Scientist: The target is human MGME1, a mitochondrial exonuclease.

Target sequence: VPQNWFPIFNPERSDKPNASDPSVPLKIPLQRNVIPSVTRVLQQTMTKQQVFLLERWKQRMILELGEDGFKEYTSNVFLQGKRFHEALESILSPQETLKERDENLLKSGYIESVQHILKDVSGVRALESAVQHETLNYIGLLDCVAEYQGKLCVIDWKTSEKPKPFIQSTFDNPLQVVAYMGAMNHDTNYSFQVQCGLIVVAYKDGSPAHPHFMDAELCSQYWTKWLLRLEEYTEKKKNQ

Starting minibinder: SPERLEEIIRKLEEAVKLFEEGKIEEALDILWEVLEELMELIEETGDPELYEILLRVFEALDLIDEGRPEEAIRILEEAIRRLEELIE

Here is the predicted structure of the unmutated complex.
């Protein structure tokens, strides 16, 4: 049980559309500051099993590709992920047309992979938007807030070279989603809240992406785990 | 310790039963618990057989994600037998 418990939901806020909602998705700029990001907290508090898997994978890849080949491979994977997120932001932006988009972004197998998910996404409220939790002292940059099959969700897009049909195989992705959710729900830059999450894992070969929907109860369960990771991070930094 | 090995065996047997019942996500939760316990025991003992069993459990996780649960079950059943031999 975390020592500094804080609620993920804000009862003062509605998850219903507001007639005065902007016609353009929110894009709150990320500001430099000294408080940690969600991804840094998670990276610095990886479990022993996660560290083991990462190190074993690195060693096997270096053995196969050499150190220079491994660096090239990981750089390319990072670039593909970046292009995927850029393409999704462009696709979901209401002010752009397909002919104004970079055609190379749209030719990705990852974009093909998510087409069946995108058909169920509507009412985009935020894209690539900063969130800050002033009480718990962390920041993040969420990918998307939109309705998925009629439920308003914090949506996180991920690429993977291996199938992830079960949420248990997505490592810390659920923690990332709820951390963004909890921050957004208490961030004064937002006038609404979100109670559901969605992780979408896309595949390079265009195979149908796996959606992992998180209802409010599941989000609350992962929120407790997120708070423990944040507490672990804070304690480690006090000892440095 | 035989007590910790017996607990790991019990969890693996439960996971196999859950896989057979189609309760995949519950079984996966248990396998991650087993991996944590195996890591702790390996750090304490340095036993290379436990390390090999750890790798088998990771392989089973991959097979489940690939839609090959019957193969995963067979690997887990062999892991159980290998753990039972360590207790003897």
């Amino acid at each position: 049980v975390p020592q500094n418990w804080f609620p993920i939901f804000n009862p003062e806020r509605s998850d219903k559309p507001n007639a005065s909602d902007p016609s353009v998705p929110l894009k709150i700029p990320l500001q430099r500051n000294v408080i940690p990001s969600v991804t840094r907290v998670l990276q610095q508090t990886m479990t022993k099993q996660q560290v083991f898997l990462l190190e074993r994978w690195k060693q096997r890849m270096i053995l196969e590709l050499g150190e220079d080949g491994f660096k090239e491979y990981t750089s390319n994977v990072f670039l593909q992920g970046k292009r995927f997120h850029e393409a999704l932001e462009s696709i979901l932006s209401p002010q752009e047309t397909l002919k104004e988009r970079d055609e190379n972004l749209l030719k990705s197998g990852y974009i093909e992979s998510v087409q069946h998910i995108l058909k169920d996404v509507s009412g985009v409220r935020a894209l690539e938007s900063a969130v800050q939790h002033e009480t718990l002292n962390y920041i993040g940059l969420l990918d998307c807030v939109a309705e998925y099959q009629g439920k308003l969700c914090v949506i996180d897009w991920k690429t993977s070279e291996k199938p992830k049909p079960f949420i248990q195989s997505t490592f810390d992705n659920p923690l990332q989603v709820v951390a963004y959710m909890g921050a957004m729900n208490h961030d004064t830059n937002y006038s609404f809240q979100v109670q559901c999450g969605l992780i979408v894992v896309a595949y390079k070969d265009g195979s149908p992406a796996h959606p992992h929907f998180m209802d409010a109860e599941l989000c609350s369960q992962y929120w407790t785990k997120w708070l423990l990771r944040l507490e672990e991070y804070t304690e480690k930094k006090k000892n440095q | 310790s035989p007590e910790r090995l017996e607990e790991i065996i019990r969890k693996l047997e439960e996971a196999v039963k859950l896989f057979e019942e189609g309760k995949i996500e519950e079984a996966l939760d248990i396998l991650w618990e087993v991996l944590e316990e195996l890591m702790e025991l390996i750090e304490e003992t340095g036993d290379p057989e436990l390390y090999e069993i750890l790798l088998r459990v990771f392989e089973a996780l991959d097979l489940i994600d690939e839609g090959r649960p019957e193969e995963a079950i067979r690997i887990l059943e062999e892991a159980i037998r290998r753990l039972e031999e360590l207790i003897e």

Where is the site?

Colleague: Binder helices 2 and 3 cover two target patches, one around Lys48, Gln49, Phe52 and Leu53, the other around Phe166, Gln168 and Ser169. All structures and binding outcomes here are computed, with no experiment behind them.

Scientist: The first step is p.Met39Leu + p.Glu52Leu. Binder Met39 rests against target Lys48 and Phe52, while binder Glu52 has no steady partner. What happens?

Colleague: Predicted binding is slightly weaker, so the starting design stays. Leu39 keeps both contacts and adds target Gln49, and binder Leu52 makes none. The contacts don't explain the dip.

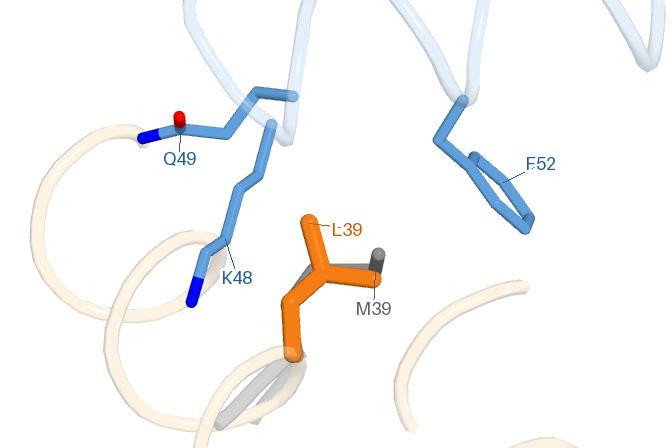
The p.Met39Leu edit, old side chain gray and new orange, with target Lys48, Gln49 and Phe52 in blue. Throughout, dashed lines are the polar contacts of just the one model drawn; the text follows the consensus of the predictions, so the two can differ.

Scientist: And p.Met39Leu + p.Asp62Glu, where Asp62 only grazes target Lys162?

Colleague: Again predicted binding slips slightly, and neither edit is kept, although Glu62 forms a salt bridge with target Lys162. The shared leucine may carry a small cost, but it is never tested alone.

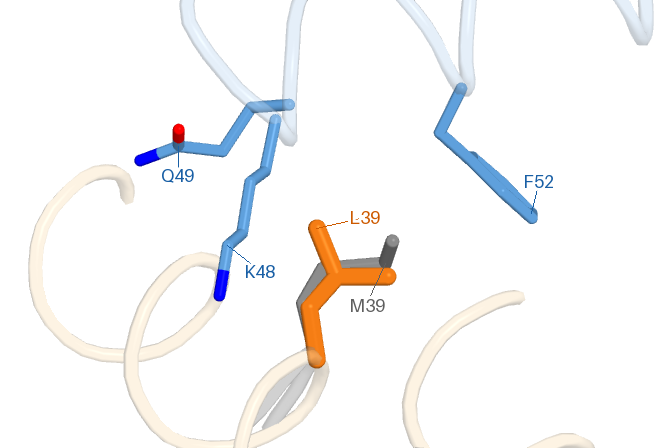
The p.Met39Leu edit beside target Lys48, Gln49 and Phe52.

Scientist: Next is p.Ile24Met + p.Met39Leu + p.Phe58Met + p.Glu59Asp + p.Glu66Tyr. On the target, Ile24 touches Phe166, Phe58 meets Phe52 and Leu53, and Glu66 brushes Pro163. Glu59 has no lasting contact.

Colleague: Predicted binding is stronger, and all five edits enter the best design so far. Met24 stays on target Phe166, Leu39 meets Gln49 and Phe52, Met58 adds Arg56, and Tyr66 lies against Pro163. Asp59 remains unpartnered. Aromatic rings pack well on proline, which may help, but no single edit can take the credit.

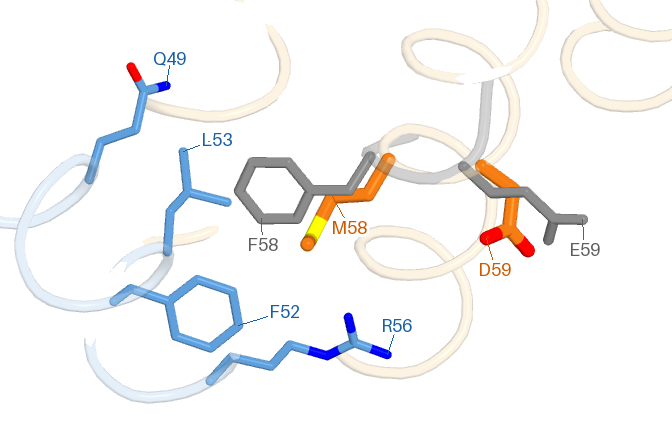
The p.Phe58Met + p.Glu59Asp edits with target Gln49, Phe52, Leu53 and Arg56.

Scientist: From there, what about p.Met24Ile + p.Glu25Asp? Both old residues touch target Phe166, and Glu25 also reaches Gln168.

Colleague: The pair weakens predicted binding and is dropped. Ile24 holds target Phe166, but Asp25 keeps only Gln168, and binder Trp32 loses its hydrogen bond to the Gln168 backbone. Aspartate may be too short to span both target residues.

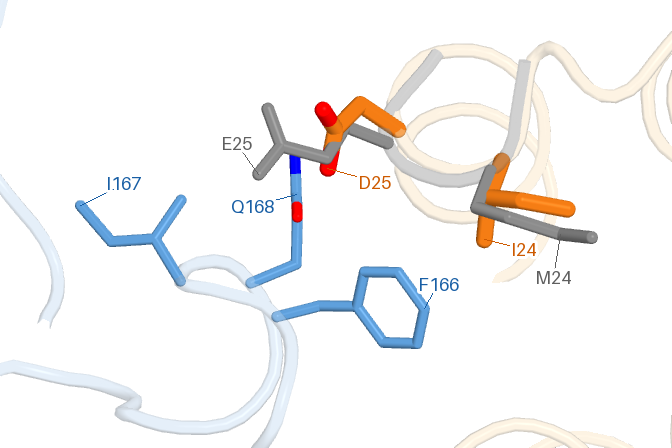
The p.Met24Ile + p.Glu25Asp edits with target Phe166, Ile167 and Gln168.

Scientist: How does p.Met24Ile + p.Leu39Ile + p.Glu52Leu fare? Leu39 currently sits against target Gln49 and Phe52.

Colleague: Predicted binding is weaker, so these are set aside. The edited positions keep their partners, but binder Met58 loses target Phe52, and the hold on target Gln168 loosens. Isoleucine branches near the backbone, which might shift how helix 2 sits.

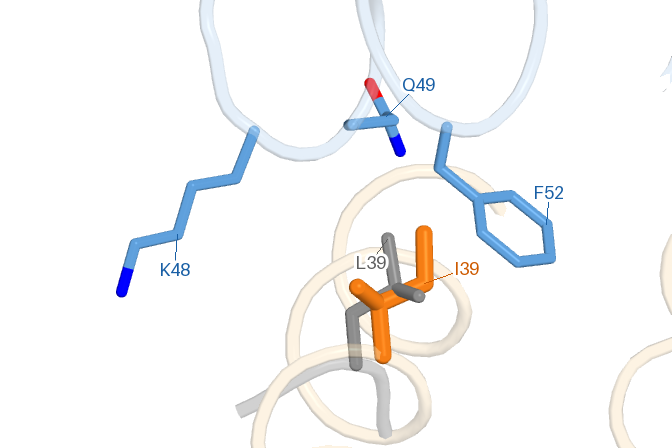
The p.Leu39Ile edit with target Lys48, Gln49 and Phe52.

Scientist: And p.Met24Ile + p.Glu52Asp? Of those two, only Met24 touches the target, at Phe166.

Colleague: Slightly weaker predicted binding, and nothing carries forward. The contacts are unchanged. Flexible methionine may fit the ring better, or aspartate may suit the binder's helix less.

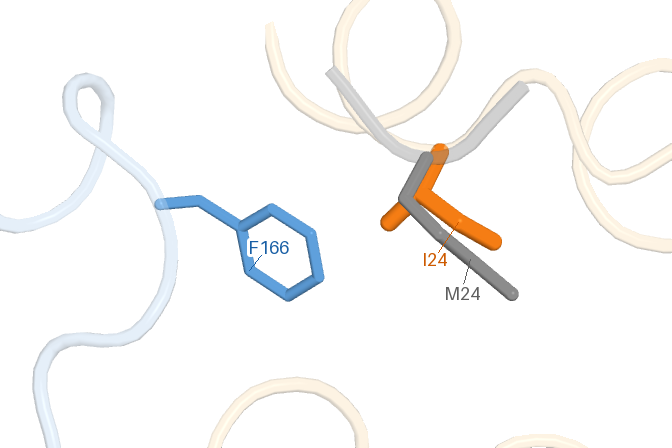
The p.Met24Ile edit beside target Phe166.

Scientist: What about p.Met24Ile + p.Leu39Val, changing the residue on target Phe166 and the one on Gln49 and Phe52?

Colleague: Binding is predicted to be weaker, so both are discarded. Ile24 keeps its partner, while Val39 trades target Phe52 for Lys48. Binder Trp32 and Leu35 lose target Gln49, though binder Glu36 gains it. Valine probably lacks leucine's reach.

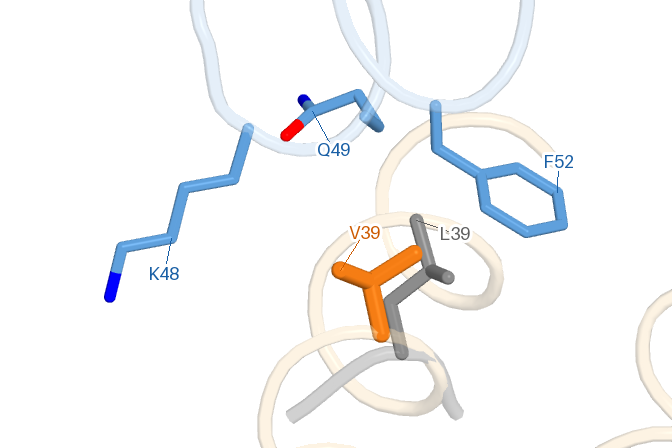
The p.Leu39Val edit with target Lys48, Gln49 and Phe52.

Scientist: Then comes p.Leu61Trp. Leu61 has no steady contact with the target.

Colleague: Predicted binding is stronger, and Trp61 joins the best design so far. It packs against target Gln168 and hydrogen-bonds to Ser169. The large indole, with its NH donor, likely bridges a gap that leucine cannot. Other contacts shift too: binder Trp32 gains target Gln50 but gives up its bond to the Gln168 backbone.

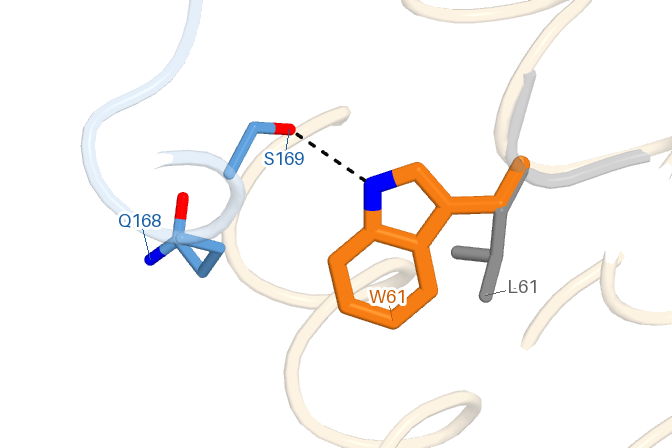
The p.Leu61Trp edit with target Gln168 and Ser169.

Scientist: What does p.Met24Ile + p.Glu43Gln + p.Trp61Leu do? Glu43 forms a salt bridge with target Lys48, Met24 touches Phe166, and Trp61 has the contacts you just described.

Colleague: It gives weaker predicted binding and isn't kept. Ile24 stays on target Phe166, Gln43 only skims Lys48, and Leu61 has no partner. Losing the charge pair and the indole could both matter.

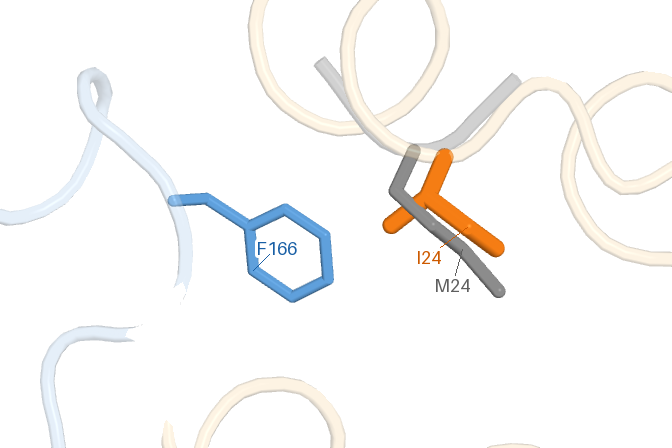
The p.Met24Ile edit next to target Phe166.

Scientist: And p.Met24Ile + p.Trp61Leu + p.Asp65Glu? Asp65 lies against target Pro165 and hydrogen-bonds to Ser169.

Colleague: Predicted binding is far weaker, so the best design so far stands. Glu65 still bonds to target Ser169 but leaves Pro165, Leu61 makes no steady contact, and binder Asp29 loses its hydrogen bond to target Gln168. The longer acid may fit poorly here, compounding the loss of tryptophan.

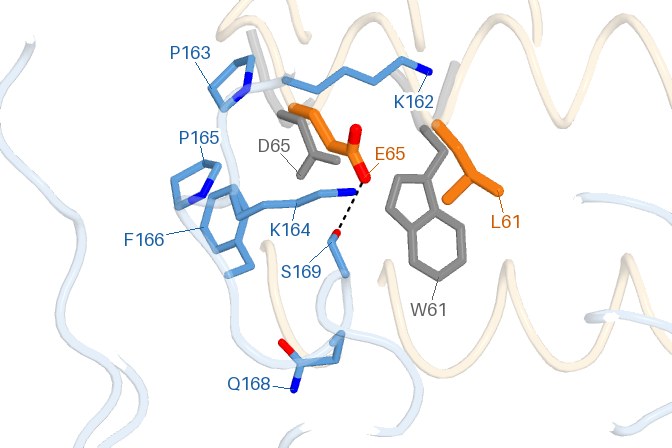
The p.Trp61Leu + p.Asp65Glu edits with target residues including Pro165, Gln168 and Ser169.

Scientist: How about p.Met24Leu + p.Trp61Leu, at the positions touching target Phe166, Gln168 and Ser169?

Colleague: That also weakens predicted binding and is left behind. Leu24 keeps target Phe166, while Leu61 again falls short of the surface. The missing indole is the likely cause, so this says little about leucine at binder position 24.

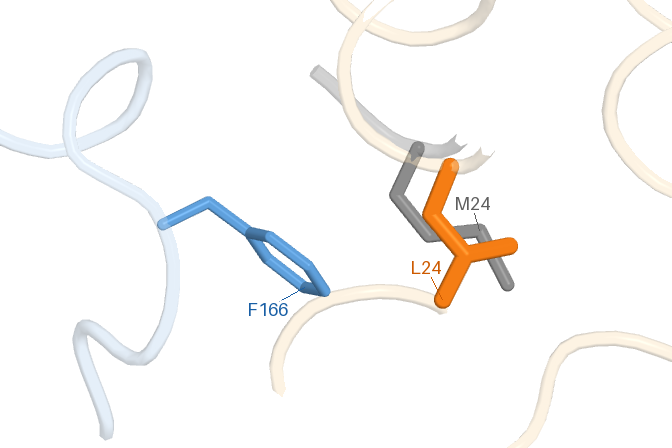
The p.Met24Leu edit beside target Phe166.

Scientist: The next step is p.Met58Ile. Met58 contacts target Phe52 and Leu53.

Colleague: Predicted binding is stronger, and Ile58 is carried forward. It touches the same pair, while binder Tyr51 loses a hydrogen bond to target Arg56, so the contacts don't account for the gain. Perhaps a stiffer, branched side chain gives up less freedom when it settles on this hydrophobic patch.

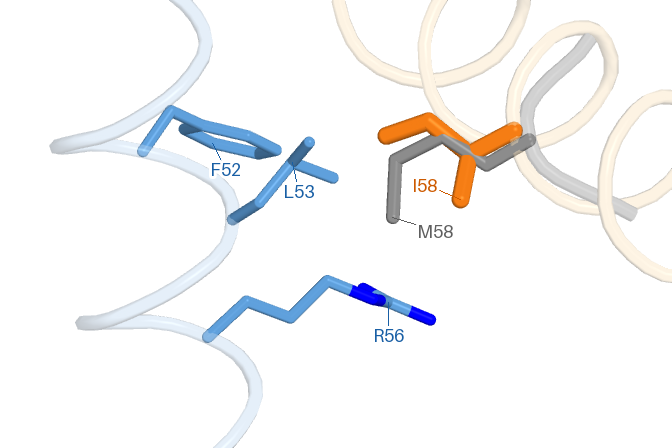
The p.Met58Ile edit with target Phe52, Leu53 and Arg56.

Scientist: What follows from p.Leu35His + p.Leu54Ile? Leu35 just brushes target Gln49, and Leu54 rests on Phe52.

Colleague: Far weaker predicted binding, so both leucines stay. Yet His35 hydrogen-bonds to target Gln49 and touches Phe52 and Leu53, and Ile54 keeps Phe52. Binder Trp32 loses target Leu53. Burying polar histidine against hydrophobic residues may cost more than its contacts repay, though the two edits aren't separated.

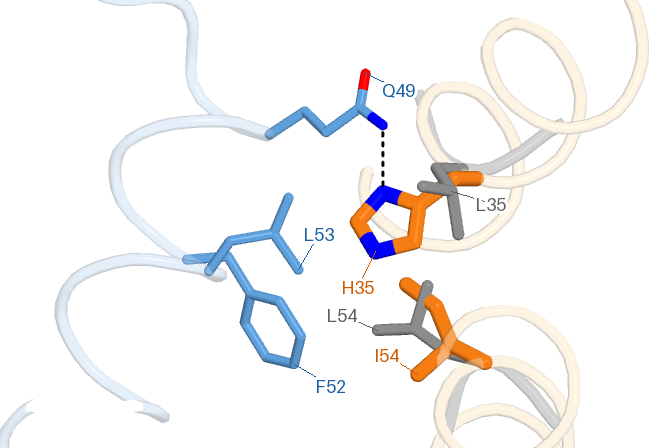
The p.Leu35His + p.Leu54Ile edits with target Gln49, Phe52 and Leu53.

Scientist: And p.Ile58Val, where Ile58 touches target Phe52 and Leu53?

Colleague: Predicted binding is about the same, and Ile58 remains. Val58 keeps only target Leu53, while binder Leu35 gains target Gln49. Branching near the backbone, which valine shares, may matter more here than reach.

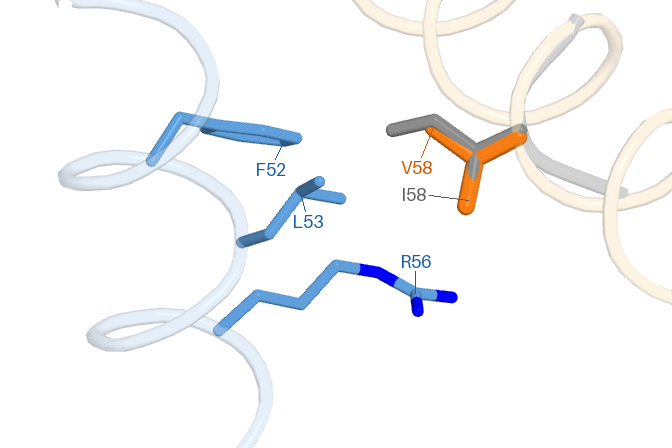
The p.Ile58Val edit with target Phe52, Leu53 and Arg56.

Scientist: What about p.Met24Pro + p.Ile58Met + p.Trp61Leu? The old residues cover target Phe166, Phe52 with Leu53, and Gln168 with Ser169, respectively.

Colleague: Predicted binding becomes far weaker, and none is kept. Pro24 still touches target Phe166 and Met58 adds Arg56, but Leu61 is unpartnered, and binder Glu40 loses its salt bridge to target Lys48. Undoing two favorable edits probably explains much of this, and proline may also disturb helix 2.

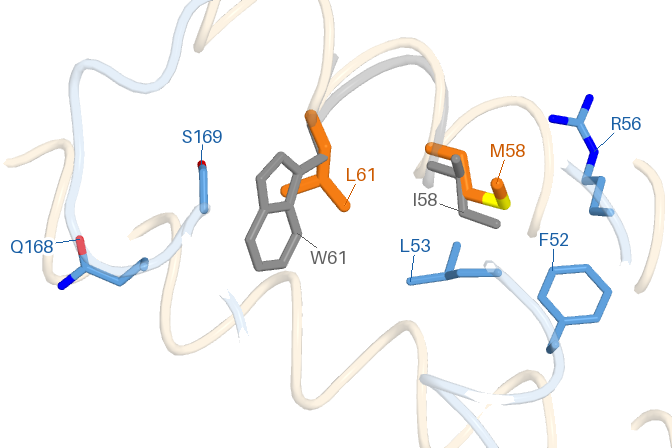
The p.Ile58Met + p.Trp61Leu edits with target Phe52, Leu53, Arg56, Gln168 and Ser169.

Scientist: Which design is best overall?

Colleague: The one carrying p.Ile24Met + p.Met39Leu + p.Phe58Ile + p.Glu59Asp + p.Leu61Trp + p.Glu66Tyr. Its predicted binding is far stronger than the starting design's, and its interface is modelled with confidence.

Final sequence: SPERLEEIIRKLEEAVKLFEEGKMEEALDILWEVLEELLELIEETGDPELYEILLRVIDAWDLIDYGRPEEAIRILEEAIRRLEELIE

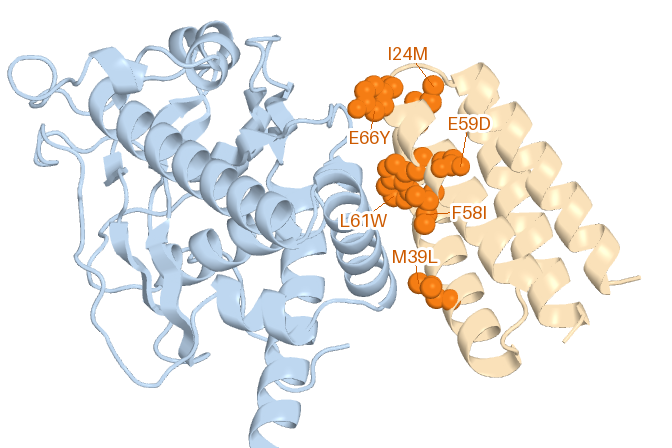
The final complex, target pale blue and binder pale orange, with side chains that differ from the start as orange spheres.

Scientist: So what does this target want from a binder?

Colleague: The predictions most clearly favor tryptophan at binder position 61, reaching target Gln168 and Ser169, and isoleucine or valine at 58, facing the target's Phe52 and Leu53 patch. Combined edits lend less certain support to binder Met24 and Glu25 on target Phe166, Asp65 on Pro165 and Ser169, Tyr66 on Pro163, and Glu43 opposite Lys48. Binder Leu28, Asp29, Trp32, Tyr51 and Leu55 also carry the modelled interface, though they are never varied.

The predictions disfavor designs with isoleucine or valine at binder position 39, proline at 24, glutamate at 65, or histidine at 35 together with isoleucine at 54, though each appears only alongside other edits. Extra contacts alone do not ensure stronger predicted binding.